Mutating a nanobody against a Rieske domain-containing protein

The target is a Rieske domain-containing protein from Bacteroidota.

Target sequence: MLIKIANSPEEINFNGEGIALVTLAGKQICIIRNGDNYYACSATCPHASGDLAKGYIDVLGNIVCPVHQYKFNLKNGRHTGGEPYFLKTYQVQNQKDGIFLII

Starting nanobody, numbered sequentially: DVQLVESGGGLVQPGGSLRLSCAASESSFSSYRMAWYRQGPGEQRELVAVITSKGYTDYADSVKGRFTISRDNAKNMVYLLMSNLRPEDTAVYYCNRGYYRPWGQGTQVTVSS

Backbone model:
């Protein structure tokens, strides 16, 4: 399902870490800006339900949960340390007419 | 938000040290993560260090243990202390938030005997 979330990147309320929290189709989703790229994931950390919107992005582009500092690859959702936690990710499309999320 | 100005580069021998500075003109500086990037000749710009608004730091493996990023929110400054420099560290160094901001001119670091 393709959902338009903004007309331009400037309409997205990114915090100082480059993370914005949106609610779409009853889901809490983080939108992440890192360089010229956009990513999306569930806002709930799969380890202990931490709020990923209050986390940060490390040098490799992983999202880091603020509770136990678990790191997840935003391209594939895998925990970077190899533990069996999987973060739900979503594809973001940055088009001339808007920013879209594939749910 | 408006301008980030890099300084402190120069010519240094292998094993030497430099401290780079990044001056920001924006009073909301303390709410943003800041980063240092570098770009060598013919190479893509690479991220080498980040510091979050809360002061957490992370480093590329190539510089970990040798570089230290820090910030002074009262002065709107970000620093990169570079120690045990190697010829591979030769690059133009930039500070940035890592998105949507124009890149500055950077500061050249040259590590050569």
């Amino acid at each position: 399902m393709l959902i338009k979330i903004a007309n331009s990147p400037e309409e997205i309320n990114f915090n100082g870490e480059g993370i914005a929290l949106v609610t779409l189709a009853g889901k809490q989703i983080c939108i992440i800006r890192n360089g010229d790229n956009y990513y999306a994931c569930s806002a709930t950390c799969p380890h202990a339900s931490g709020d990923l919107a209050k986390g940060y992005i490390d040098v490799l582009g992983n999202i880091v949960c603020p509770v136990h500092q678990y790191k997840f690859n935003l391209k594939n959702g895998r925990h970077t340390g190899g533990e069996p936690y999987f973060l739900k990710t979503y594809q973001v499309q940055n088009q001339k007419d808007g920013i879209f999320l594939i749910i | 938000d408006v301008q980030l100005v890099e300084s402190g580069g120069g010519l240094v021998q292998p094993g030497g040290s430099l401290r780079l500075s990044c001056a920001a003109s924006e009073s909301s500086f303390s709410s943003y993560r800041m980063a240092w990037y570098r770009q060598g000749p013919g190479e893509q710009r690479e991220l080498v260090a980040v510091i979050t608004s809360k002061g957490y730091t992370d480093y590329a493996d190539s510089v970990k243990g040798r570089f230290t990023i820090s910030r002074d929110n009262a002065k709107n400054m970000v620093y990169l202390l570079m120690s045990n420099l190697r010829p591979e560290d030769t690059a133009v160094y930039y500070c940035n938030r890592g998105y949507y901001r124009p890149w500055g001119q950077g500061t050249q670091v040259t590590v050569s005997s």

All structures and binding effects described here are computed predictions, not experimental observations.

The first mutant, Y99Q, replaces a CDR3 tyrosine that packs on target Arg33 and Gly35. Computed binding goes down, so the starting design remains the incumbent, the best so far. Glutamine keeps the Gly35 contact but loses Arg33, probably because it lacks a broad ring to lay against the arginine.

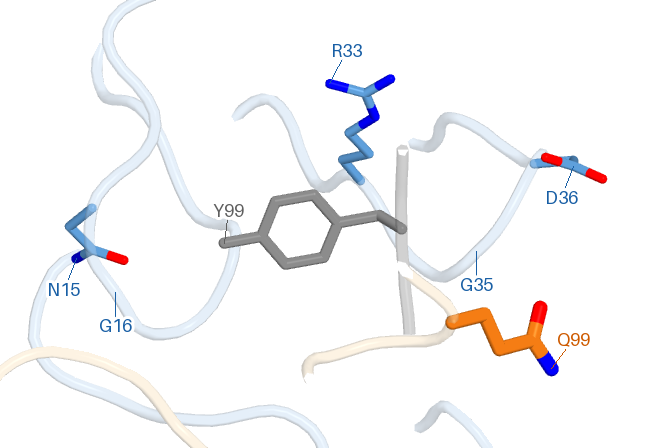
Y99Q near target Arg33 and Gly35, with the old side chain gray, the new one orange and target residues blue. Throughout, dashed lines are the polar contacts of just the one model drawn; some don't hold up in repeat predictions, and the text doesn't count them.

In S31T+G98I, the CDR1 serine grazes target Gly16, and the CDR3 glycine forms a backbone hydrogen bond with target Gly35. The result is a large predicted loss, with no reliable pose. A branched side chain may disturb the backbone at 98, though the two mutations cannot be separated.

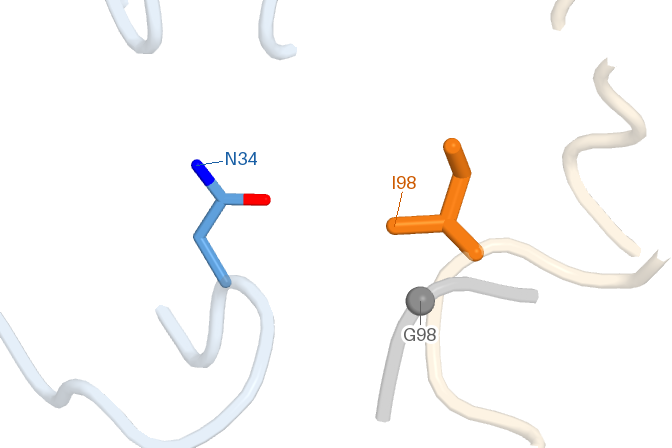
G98I beside target Asn34.

R33Y+T52L alters two well-connected residues. Binder Arg33 hydrogen-bonds to the backbone of target Gly16 and Ile57 and packs on Glu17 and Ile57, while Thr52 in CDR2 rests on target Glu17 and Tyr56. This mutant is predicted to bind far worse, and its placement is uncertain. Lost arginine contacts or crowding at 52 could each be responsible.

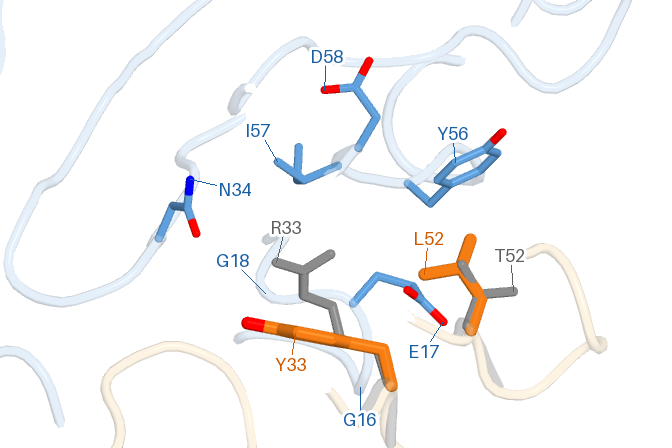
R33Y+T52L laid onto the earlier pose, near target Glu17, Tyr56 and Ile57.

S31G+Y32S+Y100W changes two CDR1 residues that meet target Gly16, Ser31 lightly and Tyr32 more fully, plus a CDR3 tyrosine with no steady contact. Computed binding falls. Without a dependable pose, the cause remains unassigned.

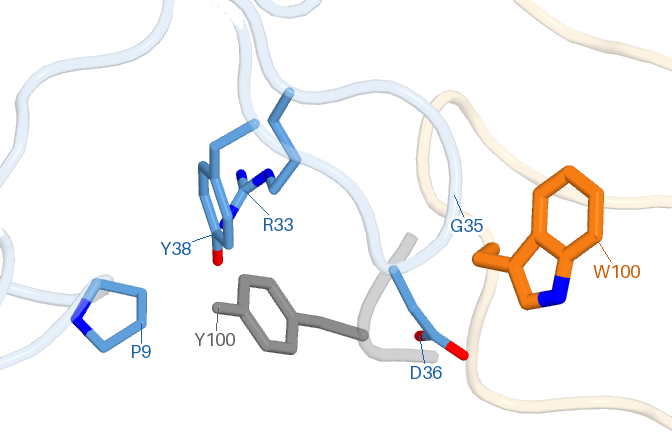
Y100W laid onto the earlier pose, near target Arg33, Gly35 and Asp36.

V50I lengthens a CDR2 valine that only brushes target Ile57 and Val59. It brings a predicted gain and becomes the incumbent. Isoleucine packs on target Tyr56 and Asp58, suggesting that its extra carbon fills space the valine leaves open.

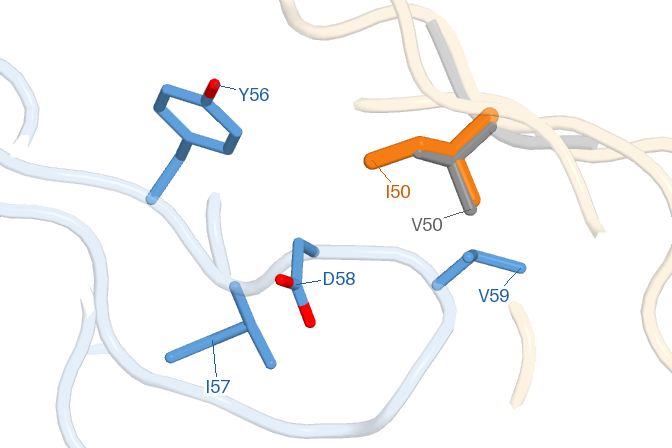
V50I beside target Tyr56, Ile57, Asp58 and Val59.

Next comes D58F+R101K. Binder Asp58 in CDR2 lies near the like charge of target Asp58, packs on Val59 and hydrogen-bonds to its backbone. In the incumbent, CDR3 Arg101 forms a salt bridge with target Asp36. Computed binding drops sharply. Phenylalanine packs on target Tyr56, Asp58 and Val64 but gives up the hydrogen bond, and lysine hardly reaches Asp36. The lost polar contacts apparently outweigh both the added packing and the relief of repulsion.

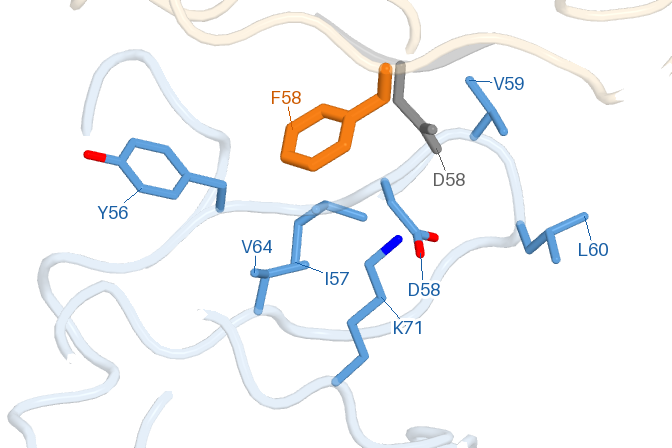
D58F among target Tyr56, Asp58, Val59 and Val64.

Y32N removes the CDR1 ring that lies on target Gly16. Predicted binding is essentially unchanged, and the incumbent stays. Asparagine makes only glancing contact, while binder Ile50 picks up target Val59. The ring seems to contribute little.

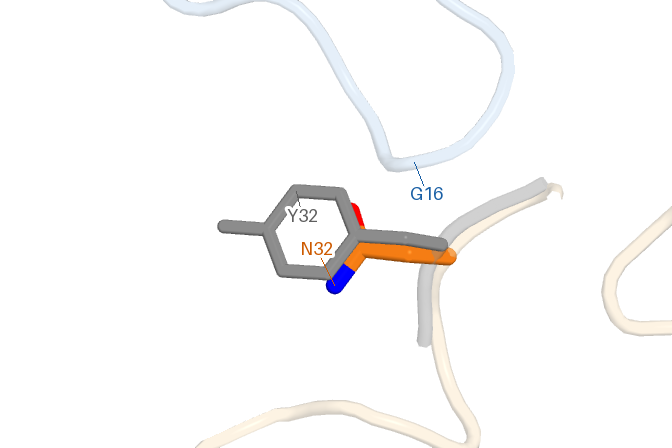
Y32N next to target Gly16.

Y56R+D58Q replaces the CDR2 tyrosine that packs on target Tyr56, together with the aspartate bonded to the backbone of target Val59. A large predicted loss follows, and no convincing pose emerges. Both mutants lacking binder Asp58 fare badly, which hints at its value, although neither changes it alone.

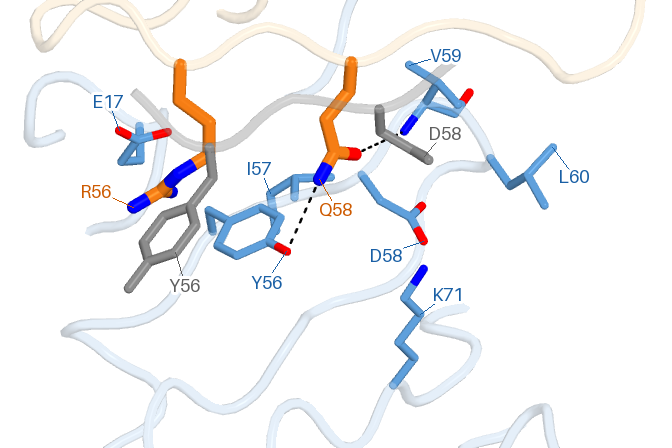
Y56R+D58Q near target Tyr56, Asp58 and Val59.

T52Y puts a ring in place of the threonine that sits against target Glu17 and Tyr56. The nanobody is predicted to bind much worse and cannot be placed with confidence. Considered with the earlier leucine mutant, this suggests limited room at 52.

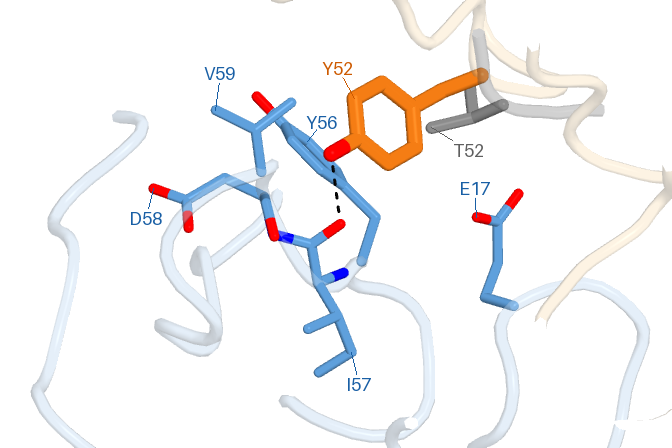
T52Y near target Glu17 and Tyr56.

Y56I+Y99W exchanges two binder tyrosines, the first packed on target Tyr56 and the second on target Arg33. Computed binding goes up, and both mutations enter the incumbent. Each new residue keeps the same partner. Isoleucine may fit the target's ring more snugly, or tryptophan may cover more of the arginine, but the contacts do not say which matters.

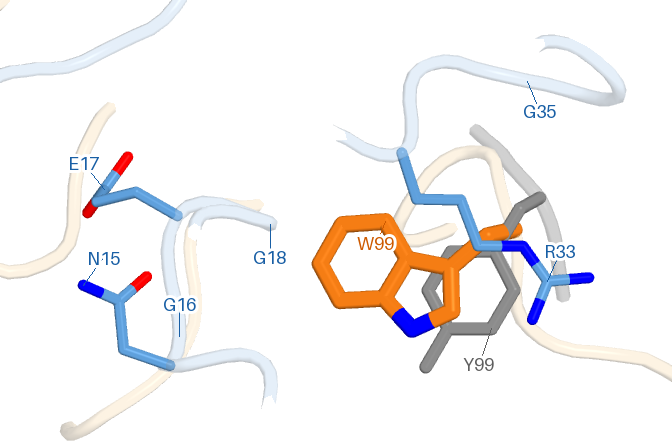
Y99W near target Arg33 and Gly35.

G98F adds a side chain to the glycine whose backbone bonds to target Gly35. The outcome is a predicted loss. Phenylalanine packs on target Glu17, Gly18 and Arg33, but the hydrogen bond disappears, and in this setting the trade seems unfavorable.

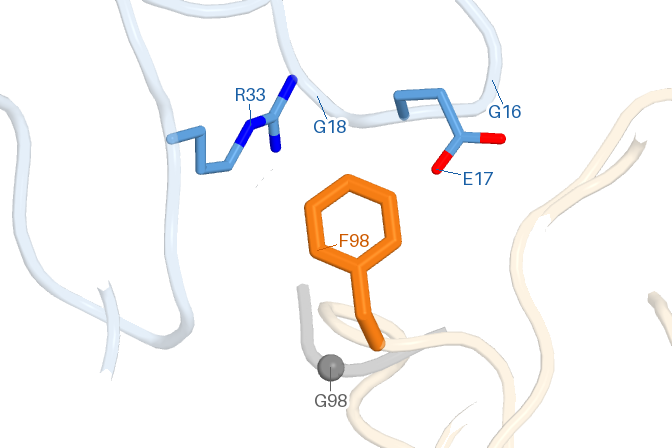
G98F beside target Glu17, Gly18 and Arg33.

I50V+I56Y+W99I restores two starting residues and replaces the tryptophan on target Arg33. Beforehand, Ile50 touches target Tyr56 and Asp58, and Ile56 touches target Tyr56. Computed binding goes down steeply. The residues at 56 and 99 keep their partners, but valine returns to faint contact with target Ile57 and Val59. Undoing V50I probably explains some of the loss, and the smaller surface at 99 may add to it.

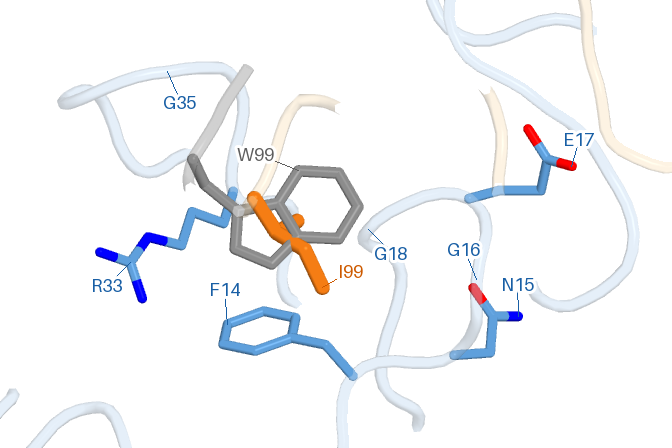
W99I near target Arg33 and Gly35.

S31R places a long, charged side chain where serine skims target Gly16. There is no appreciable predicted change, and the mutation is not kept. Arginine touches Gly16 just as lightly, as would suit a position on the rim of the interface.

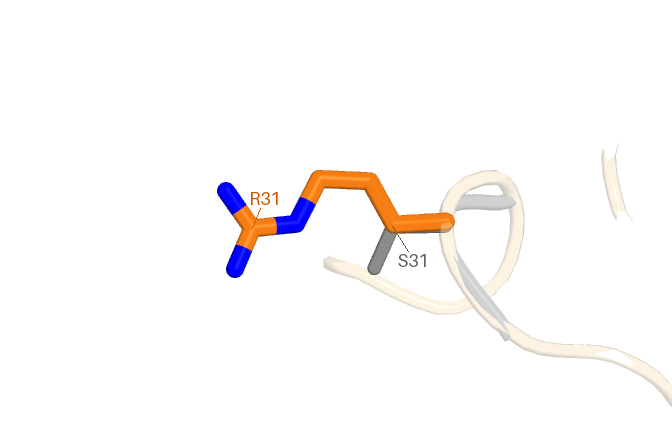
S31R, with no target residue close enough to be drawn.

F29L+I50V+W99I changes a CDR1 phenylalanine with no steady target contact, the isoleucine on target Tyr56 and Asp58, and the tryptophan on target Arg33. It is predicted to bind far worse. Leucine finds no partner and valine again loses the packing at 50, although Ile99 packs on target Arg33 and adds a hydrogen bond to it through its own backbone. Two large losses now share I50V and W99I, making that pair the likely cause.

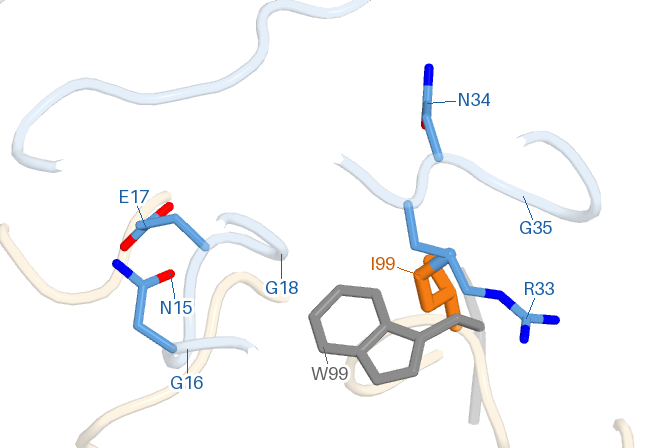
W99I near target Arg33, Asn34 and Gly35.

S31R+G98F+R101E combines mutations at the serine near target Gly16, the glycine bonded to target Gly35 and the arginine paired with target Asp36. The mutant is predicted to bind better, and all three are carried forward. Arg31 stays peripheral, Phe98 packs on target Glu17 and Gly18, and Glu101 has no steady partner. Binder Tyr100 takes over from Trp99 on target Arg33, while binder Arg33 loses its bond to target Ile57. Since S31R alone is neutral and G98F alone unfavorable, the gain seems to depend on R101E or on the combination. Perhaps releasing the salt bridge lets CDR3 settle differently around the new ring.

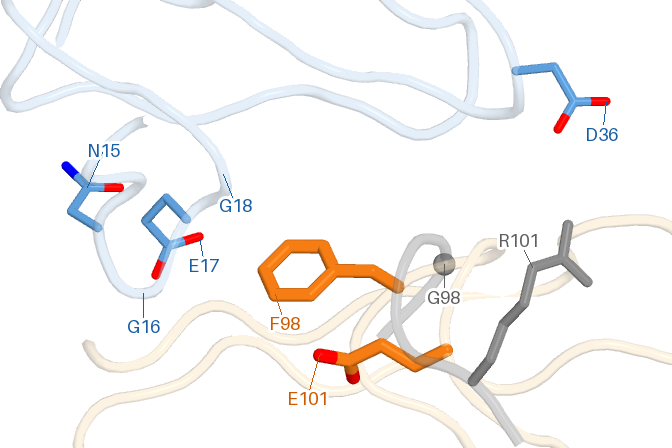
G98F+R101E near target Glu17, Gly18 and Asp36.

I56P substitutes proline for the isoleucine lying on target Tyr56. Computed binding declines. Proline keeps that contact and binder Asp58 now packs on target Asp58, but Ile50 loses target Tyr56. Proline's constrained backbone may shift the neighboring CDR2 residues.

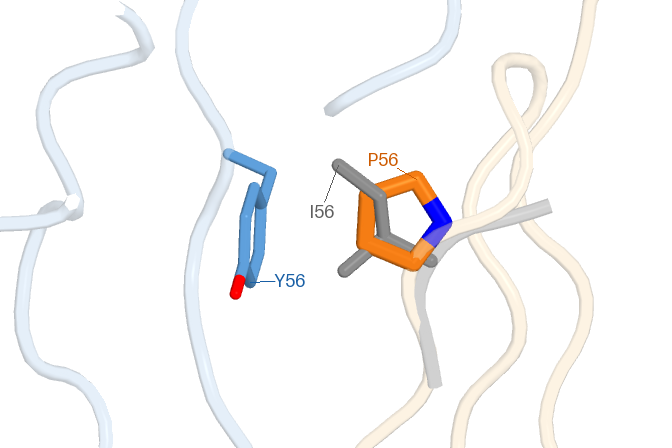
I56P beside target Tyr56.

Y100F takes the hydroxyl off the tyrosine now resting on target Arg33. This gives a predicted loss. Phenylalanine still packs on the arginine, so the contacts leave the result unexplained, though the hydroxyl may suit these polar surroundings.

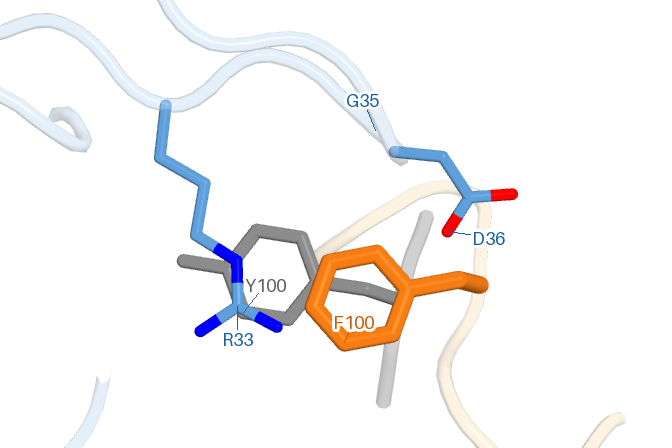
Y100F near target Arg33, Gly35 and Asp36.

In R31G+I50P+Y100K, the binder's arginine grazes target Gly16, its isoleucine spans target Tyr56, Asp58 and Val59, and its tyrosine lies on target Arg33. Computed binding falls a long way. Glycine remains marginal, proline retains only Val59, and lysine has no steady contact. Packing is lost in both CDR2 and CDR3, a plausible reason for the size of the drop.

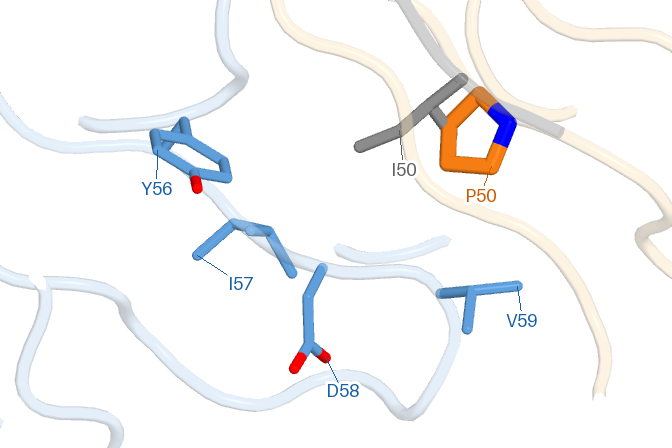
I50P beside target Tyr56, Asp58 and Val59.

Y100K alone replaces the ring on target Arg33. The mutant is predicted to bind worse, though by less than the preceding one. Lysine again finds no partner, perhaps repelled by the arginine. Binder Arg33 regains its bond to target Ile57 and Phe98 reaches target Gly16, apparently without compensating. The extra loss in the triple mutant probably comes from I50P, since position 31 has little contact.

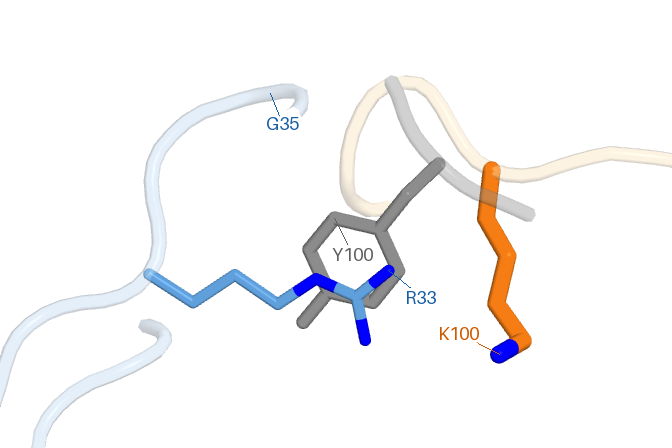
Y100K near target Arg33 and Gly35.

The best design overall is thus the incumbent established by S31R+G98F+R101E, which also carries V50I, Y56I and Y99W. It has a confidently modelled interface and is predicted to bind far better than the starting nanobody.

Final sequence: DVQLVESGGGLVQPGGSLRLSCAASESSFSRYRMAWYRQGPGEQRELVAIITSKGITDYADSVKGRFTISRDNAKNMVYLLMSNLRPEDTAVYYCNRFWYEPWGQGTQVTVSS

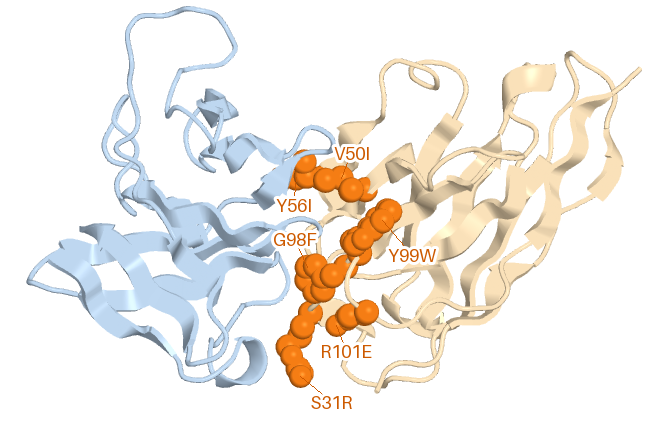
The final complex, with the target pale blue, the binder pale orange and side chains that differ from the start as orange spheres.

Against target Tyr56 to Val59, the predictions favor close nonpolar packing: isoleucine at binder position 50 rather than valine or proline, and isoleucine rather than proline at 56, with framework Leu47 also resting on Val59. They support keeping binder Asp58, which bonds to the Val59 backbone despite the nearby like charge. Around target Gly16 and Glu17, the favored designs retain the hydrogen bonds of binder Arg33 and Ser53 and a small threonine at 52, where bulk is best avoided. Binder positions 31 and 32 appear tolerant.

In CDR3, the predictions favor aromatic side chains: Phe98 on target Glu17 and Gly18, Trp99 on target Gly35, and Tyr100 on target Arg33. Glutamine and possibly isoleucine are disfavored at 99, as are phenylalanine and lysine at 100. The ring at 98 is favored only in the company of Arg31 and Glu101, so these three are best carried together.